# Substitutions in a minibinder against ureidoglycolate hydrolase

Target, ureidoglycolate hydrolase from Synechococcales: MIEHQPLQAGSLLDPRLEACGTALREVDDMTLPGEHDAELSFGPGTLRYYVMRIPRRPLRIAAMTRHLNATQCLSSAEARSFWLLLAPPDTKGPVLDASAAWLLRIEAGEGIKLHLGTWHAGPLFDADSASFFNLELSDTNQNDHETLKLNRSIAVELN

Starting binder, 93 residues: MKKYTKEEIELSKEIQKLINEMYELVFFEKVDVSEDQKDQIAAIGYDDFAVFGDTKLEKELEKAFEKFKKKLDAKSMKKLIKALKKVIKALKQ

Predicted starting complex, target first:
Amino acid sequence: MIEHQPLQAGSLLDPRLEACGTALREVDDMTLPGEHDAELSFGPGTLRYYVMRIPRRPLRIAAMTRHLNATQCLSSAEARSFWLLLAPPDTKGPVLDASAAWLLRIEAGEGIKLHLGTWHAGPLFDADSASFFNLELSDTNQNDHETLKLNRSIAVELN
Amino acid sequence: MKKYTKEEIELSKEIQKLINEMYELVFFEKVDVSEDQKDQIAAIGYDDFAVFGDTKLEKELEKAFEKFKKKLDAKSMKKLIKALKKVIKALKQ
């Protein structure tokens, strides 16, 4: 009776984004700082800003990850679109409800800042590998990496 | 920032290779596995993982991943490699 179709992506204008992160889009150079800017928050430690190359991943997601001490920032290093599966920080465990997750498409030349605690999976893309500018803490994956299973797997479409 | 030994660097490359091999077997080379096994493999990743299941092998892999993420030393890497190879062998049968 329940039929689970592959998720279709929303854009950076999707109202669900406000709970999950902040869009990074171009502004004119003289644009004054304001509420449109991504607010970054990092716990103690060394920031790590690097180009992360990722091999092709399955378009079937069975778990999601979050960071509590880094507002991680991601953008393509290759002028390509990429996708993230997202769920709001207040989504509760011990098993994540797949119905809380949604797929975000991020266009070439754009990026995202994840709020503290936002559940995510990706980046996803349709190539053998892809590279991303990644801003986090140097120990994020060691000391600030919570992963929970979804109560069902999610298929996604990259379009 | 931690300075990794040559051995640790080579072991980390082997771990990535094994994870990629599992993905290739299940999703791109189309080895015939159950839907539950597909979910288990989809949850295994270098950066975005959870391992689930109740077999001894699956619990061994989960523990090895947890230790690897905490330690990032040669001993934990070797244990993770051993666990990954067992899963790959099972997938090929």

The target site combines basic loop residues (R56, R57, R60), a nonpolar group (P58, I61, A121, G122, L124), strand residues A63, T147 and K149, and the polar Q142 and H145. All structures and outcomes are computed, so statements about binding are predictions, not measurements.

Each variant is made from and compared with the reference, the best design so far. Its substitutions, all in the binder, carry forward only if it becomes the reference.

## 1. F27I+A42V

Helix 1 loses an aromatic ring and helix 2 gains a branched side chain; the starting binder has no reliable pose from which to assign contacts. The variant ranks lower. It is equally hard to place, so contacts offer no explanation.

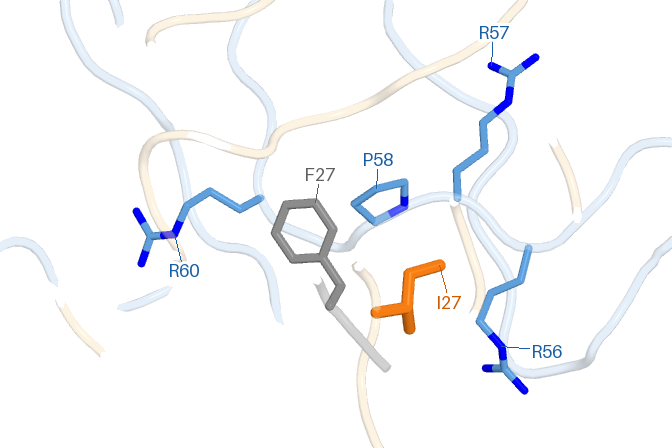
F27I near target R56, R57, P58 and R60, with the old side chain gray, the new one orange and target residues blue. Only one of the repeated predictions is pictured each time, with dashes for its possible hydrogen bonds; the discussion ignores those that don't recur across predictions.

## 2. D48V+F52Y+G53L

These loop substitutions remove a charge, add a hydroxyl and replace a flexible glycine, at positions with no assigned partners. Predicted affinity falls, and the binding mode remains unresolved.

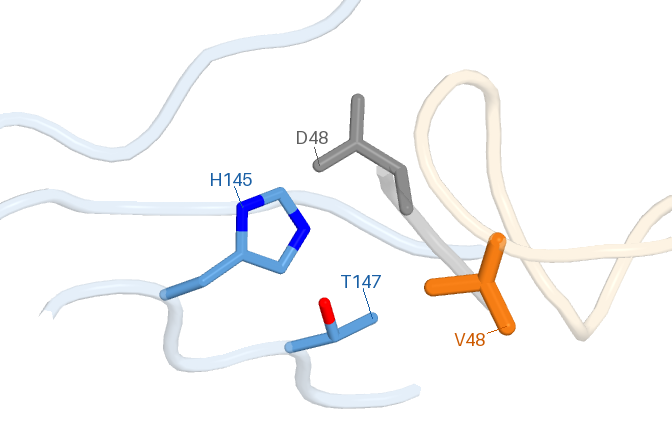
D48V near target H145 and T147, with the old binder laid onto the new pose.

## 3. N20I+D39Q+V51Y

Helix 1 gains a nonpolar side chain, helix 2 loses an acid and the loop gains a ring, again with no known prior contacts. This combination ranks lower and yields no dependable pose.

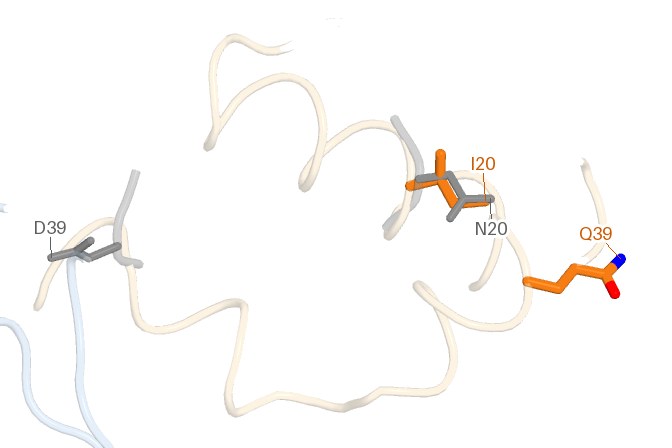
D39Q and N20I, with the old binder overlaid on the new pose and no target residue close enough to draw.

## 4. F27L+E35Y+D47Q

A smaller hydrophobe replaces F27 and neutral residues replace two acids, none with established contacts. Predicted affinity is lower. The model is still too uncertain to suggest why.

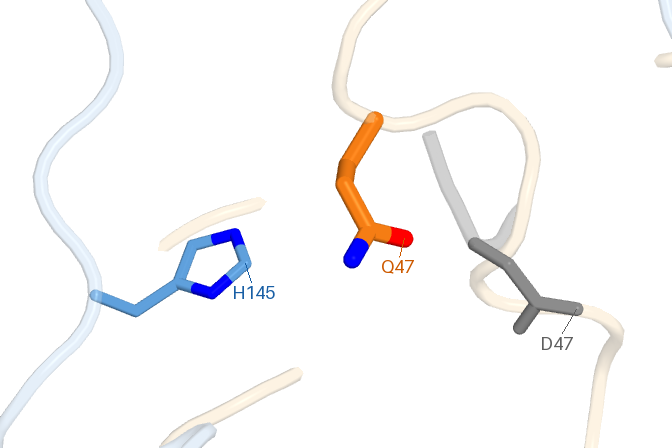
D47Q near target H145, with the old binder superposed on the new pose.

## 5. F28K+K69I+L72N

Binder F28 and L72 become polar and K69 nonpolar; their original partners are unknown. The variant ranks lower, also without a settled pose, and the starting binder remains the reference.

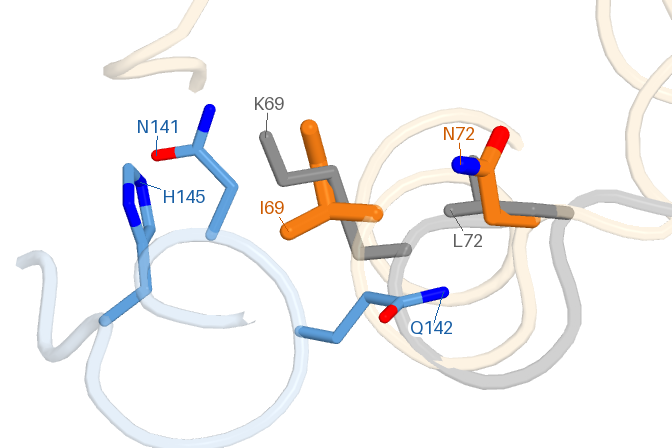
K69I and L72N near target N141, Q142 and H145.

## 6. D47G+D48Q

Adjacent aspartates in the loop after helix 2, with no assigned contacts, become glycine and glutamine. Predicted affinity rises sharply, and this variant becomes the reference.

The binder now adopts a defined pose. G47 makes a backbone hydrogen bond with target H145, while Q48 hydrogen-bonds to the backbone of target A63 and lies against A63 and T147. Glycine may let the loop turn so that the longer, neutral amide reaches the strand, although neither substitution is tested alone.

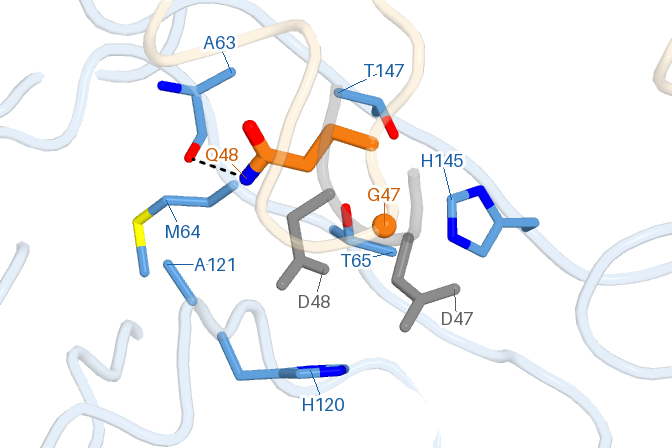
D47G and D48Q among target A63, T65, H145 and T147.

## 7. G47A+F52Y

Binder G47 has the backbone bond with target H145, and F52 rests on target A63 and K149. The variant ranks far lower and loses its defined pose. Alanine may restrict a loop conformation open to glycine, but the added tyrosine hydroxyl could also contribute.

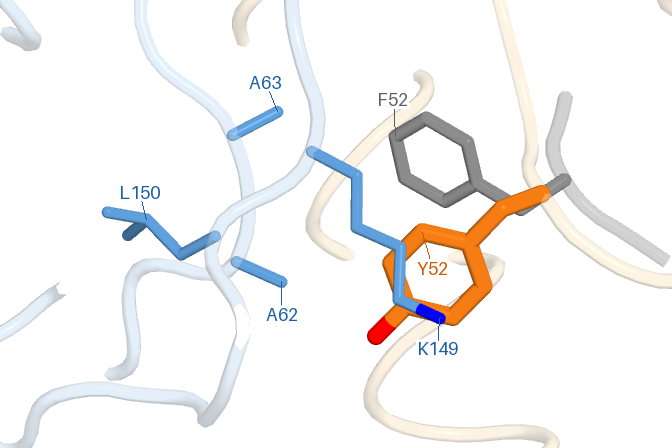
F52Y near target A62, A63, K149 and L150.

## 8. Y46H+F52V+L72Y

Binder Y46, ending helix 2, nestles among target R57, P58, I61, G122 and L124 and hydrogen-bonds to the P58 backbone. F52 touches target A63 and K149, and L72 touches target Q142. Predicted affinity falls.

H46 keeps the hydrogen bond but loses target I61 and G122, V52 loses target A63, and Y72 retains target Q142. The bond to target H145 also disappears. Smaller side chains at 46 and 52 probably cover the nonpolar surface less well, despite new packing by binder Y23 and A42.

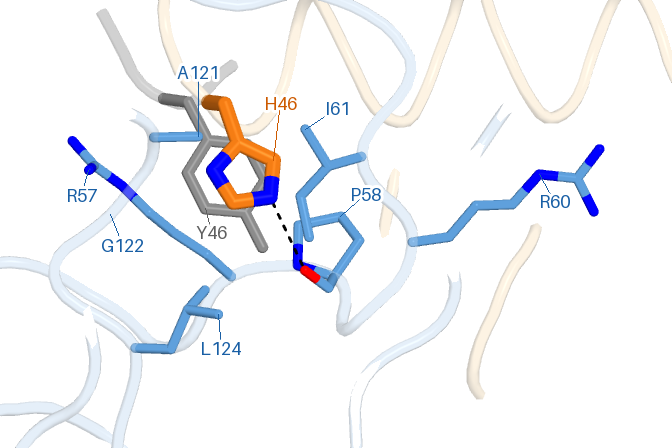
Y46H among target R57, P58, I61, G122 and L124.

## 9. N20R+E35D+F52Y

Binder N20 touches target P55, E35 has a salt bridge and a backbone hydrogen bond with target R60, and F52 meets target A63 and K149. The variant ranks higher and becomes the reference.

R20 adds a salt bridge and hydrogen bond to target D128, although it approaches the like-charged target R56. Binder Y23 and F28 engage target R56 and R57, respectively. These helix 1 gains may outweigh the lost salt bridge at 35, the lost packing of 52 on target A63 and the lost bond to target H145; individual effects are unresolved.

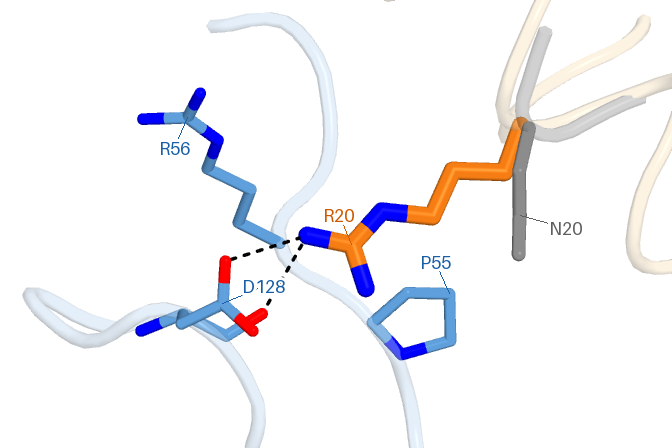
N20R near target P55, R56 and D128.

## 10. Y46W+L72S

Binder Y46 fills the nonpolar pocket around target P58 and I61, now including A121, while L72 leans on target Q142. Predicted affinity falls steeply, and no reliable pose remains. Tryptophan may be too bulky for the pocket, though the serine's share is unknown.

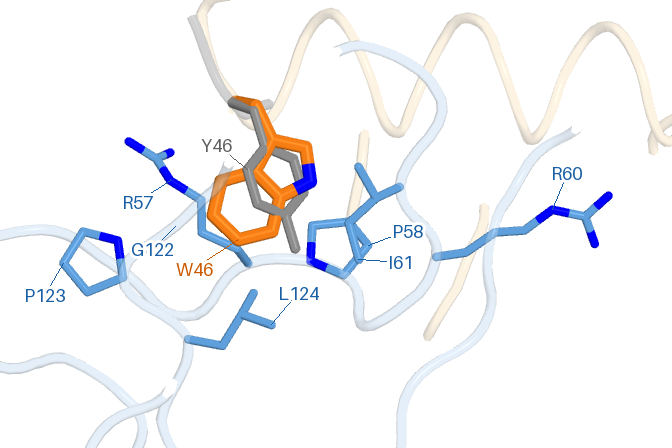
Y46W near target P58, I61, G122, P123 and L124.

## 11. Y23I+Y46D

Binder Y23 lies along target R56, R57 and P58, hydrogen-bonding to the R56 backbone, and Y46 occupies the pocket. This pair ranks far lower.

I23 keeps only target P58, D46 shifts to the backbone of target A62 and A63, and R20 loses target D128. A short, charged side chain probably cannot replace the ring in a nonpolar pocket, even with new hydrogen bonds.

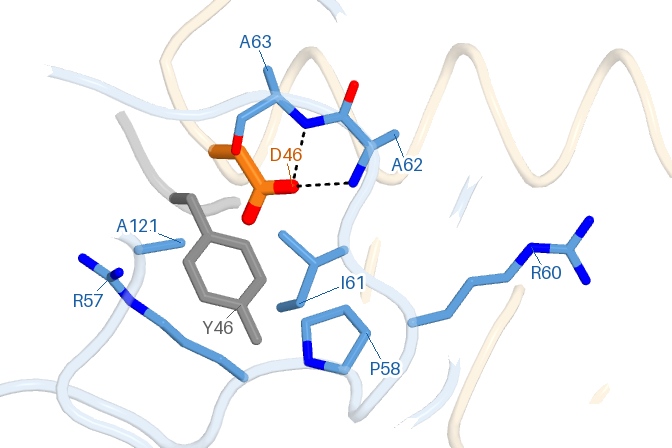
Y46D near target P58, I61, A62 and A63.

## 12. R20N+Y23V+Y52F

Binder R20 pairs with target D128, Y23 lies along target R56 to P58, and Y52 touches target K149. Predicted affinity is higher, making this the reference, with positions 20 and 52 back to their starting residues.

N20 keeps only target P55, and V23 merely grazes target R56 and P58. F52 regains target A63, and A50 meets target T147. Better loop packing may help, but with binder F28, D39 and A42 also losing interactions, the contacts do not fully explain the gain.

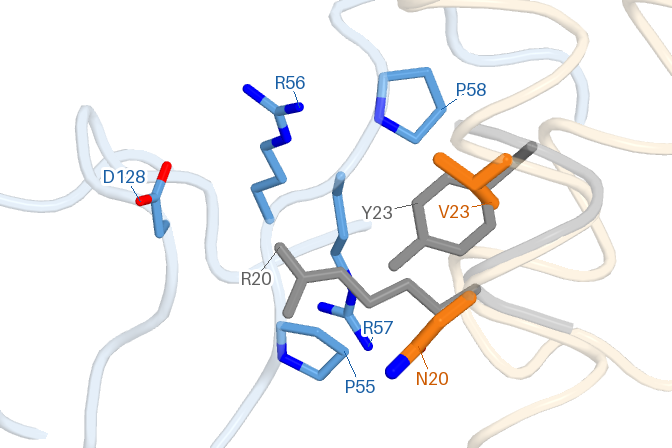
Y23V and R20N near target P55, R56, P58 and D128.

## 13. G47A+Q48E+F65Y

Binder G47 brushes target H145, Q48 bonds to the target A63 backbone, and F65 in helix 3 has no persistent target contact. The variant ranks far lower.

E48 bonds to target T65 instead, while A47 and Y65 gain nothing, and binder D35, Y46 and F52 each lose contact in part or whole. Glutamate lacks the amide donor that probably suits the target backbone, and alanine may again strain the loop.

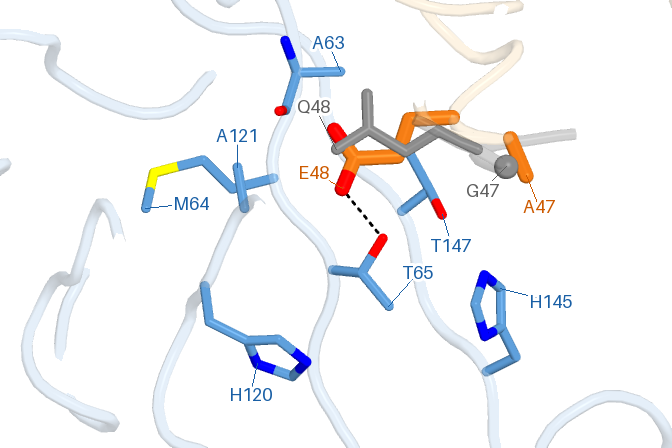
Q48E and G47A near target A63, T65, H145 and T147.

## 14. D35E+Y46F+A50N

Binder D35 has a backbone bond with target R60, Y46 bonds to target P58 from the pocket, and A50 touches target T147. Predicted affinity is lower.

F46 preserves the ring's packing but loses the hydrogen bond, E35 restores the salt bridge to target R60, and N50 still touches target T147. The missing hydroxyl is a plausible cause, although it is not isolated.

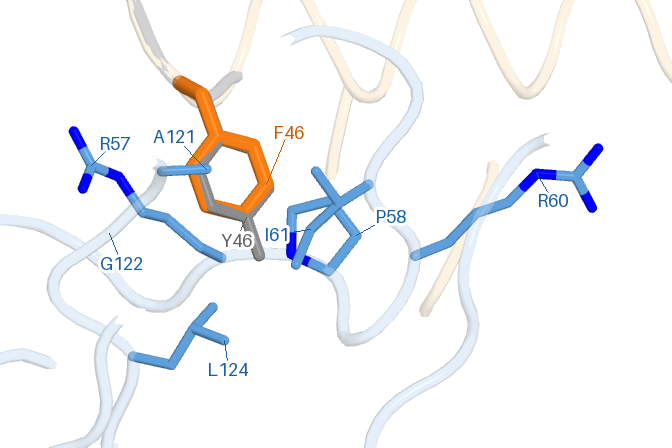
Y46F among target P58, I61, A121, G122 and L124.

## 15. F27H+L72V

Binder F27 spans target P58 and R60, and L72 contacts target Q142. Predicted affinity falls sharply.

V72 keeps its contact, but H27 no longer reaches target R60, and D35 loses its backbone bond to that arginine. The phenyl ring may hold the arginine in place better than a smaller, polar ring does.

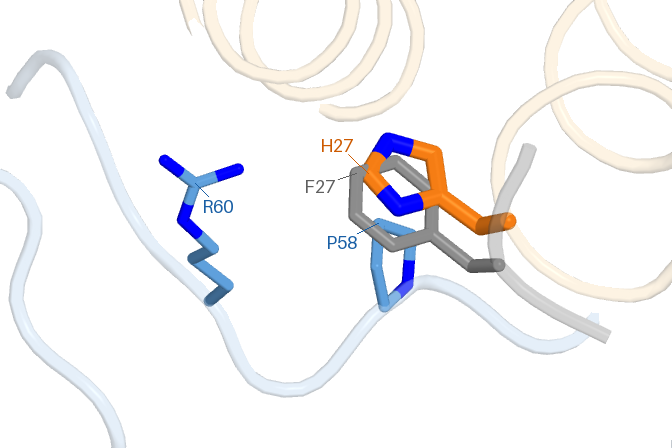
F27H beside target P58 and R60.

## 16. K70Q+L72T

Binder K70 skims target Q142, while L72 sits against it. The ranking is essentially unchanged, and the reference is retained.

Q70 has no lasting contact, T72 only grazes target Q142, and Q48 exchanges packing on target T147 for a backbone hydrogen bond. Close packing at position 72 appears to matter little.

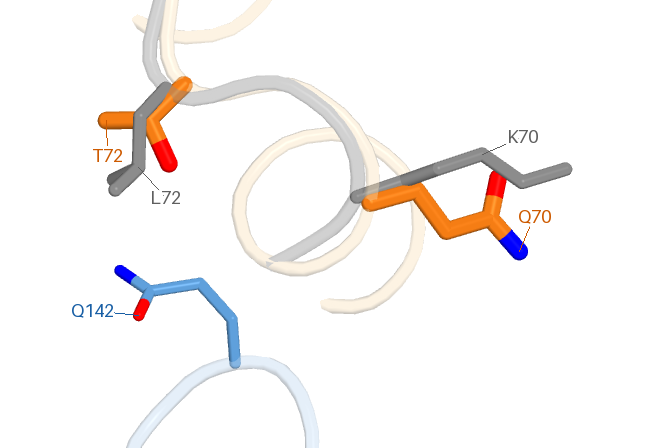
L72T and K70Q near target Q142.

## 17. F27L+K38E+F68N

Binder F27 covers target P58 and R60, K38 lies against that arginine despite their like charges, and F68 has no steady target partner. The variant ranks far lower.

E38 forms a salt bridge with target R60 and K69 gains packing on target Q142, but L27 and D35 both lose target R60. Charge pairing seemingly fails to offset the missing ring. N68, still away from the target, might also disturb the binder's own fold.

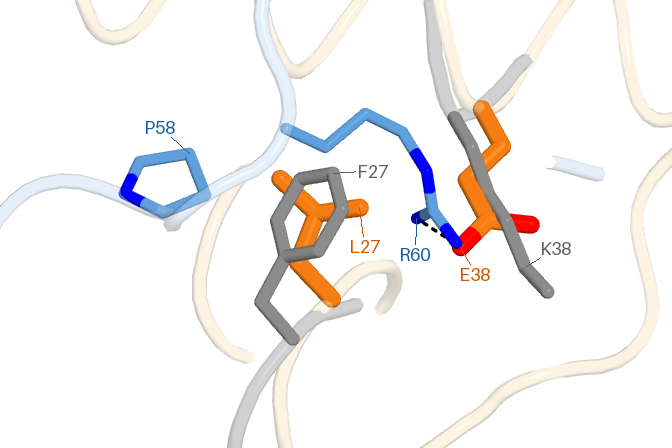
F27L and K38E beside target P58 and R60.

## Final design and target preferences

Variant 12 ranks best overall, far above the starting binder, from which it differs by Y23V+E35D+D47G+D48Q.

Final sequence: MKKYTKEEIELSKEIQKLINEMVELVFFEKVDVSDDQKDQIAAIGYGQFAVFGDTKLEKELEKAFEKFKKKLDAKSMKKLIKALKKVIKALKQ

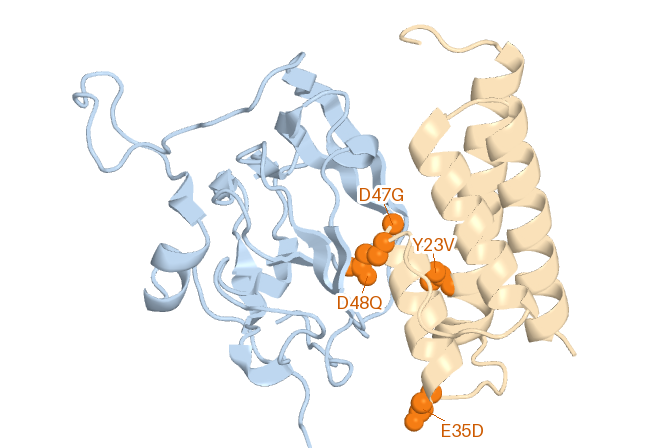
The final complex, with the target pale blue, the binder pale orange and side chains that differ from the start as orange spheres.

The predictions favor tyrosine at binder position 46, filling the nonpolar pocket and hydrogen-bonding to the target P58 backbone. In the following loop they favor a flexible glycine at 47, a neutral glutamine at 48 reaching the target A63 backbone and, less decisively, phenylalanine at 52 over target A63 and K149.

The target's basic loop appears to want phenylalanine at binder 27 across P58 and R60, supported by the backbone bond from binder D35. In the final model, binder E24 and D39 also form salt bridges with target R56 and R60, respectively.

The predictions disfavor variants with smaller, bulkier or charged residues at 46, histidine or leucine at 27, alanine at 47 or an acid at 48, though each is seen only alongside other changes. Added salt bridges do not reliably raise predicted affinity; preserving aromatic packing and backbone hydrogen bonds appears to matter more.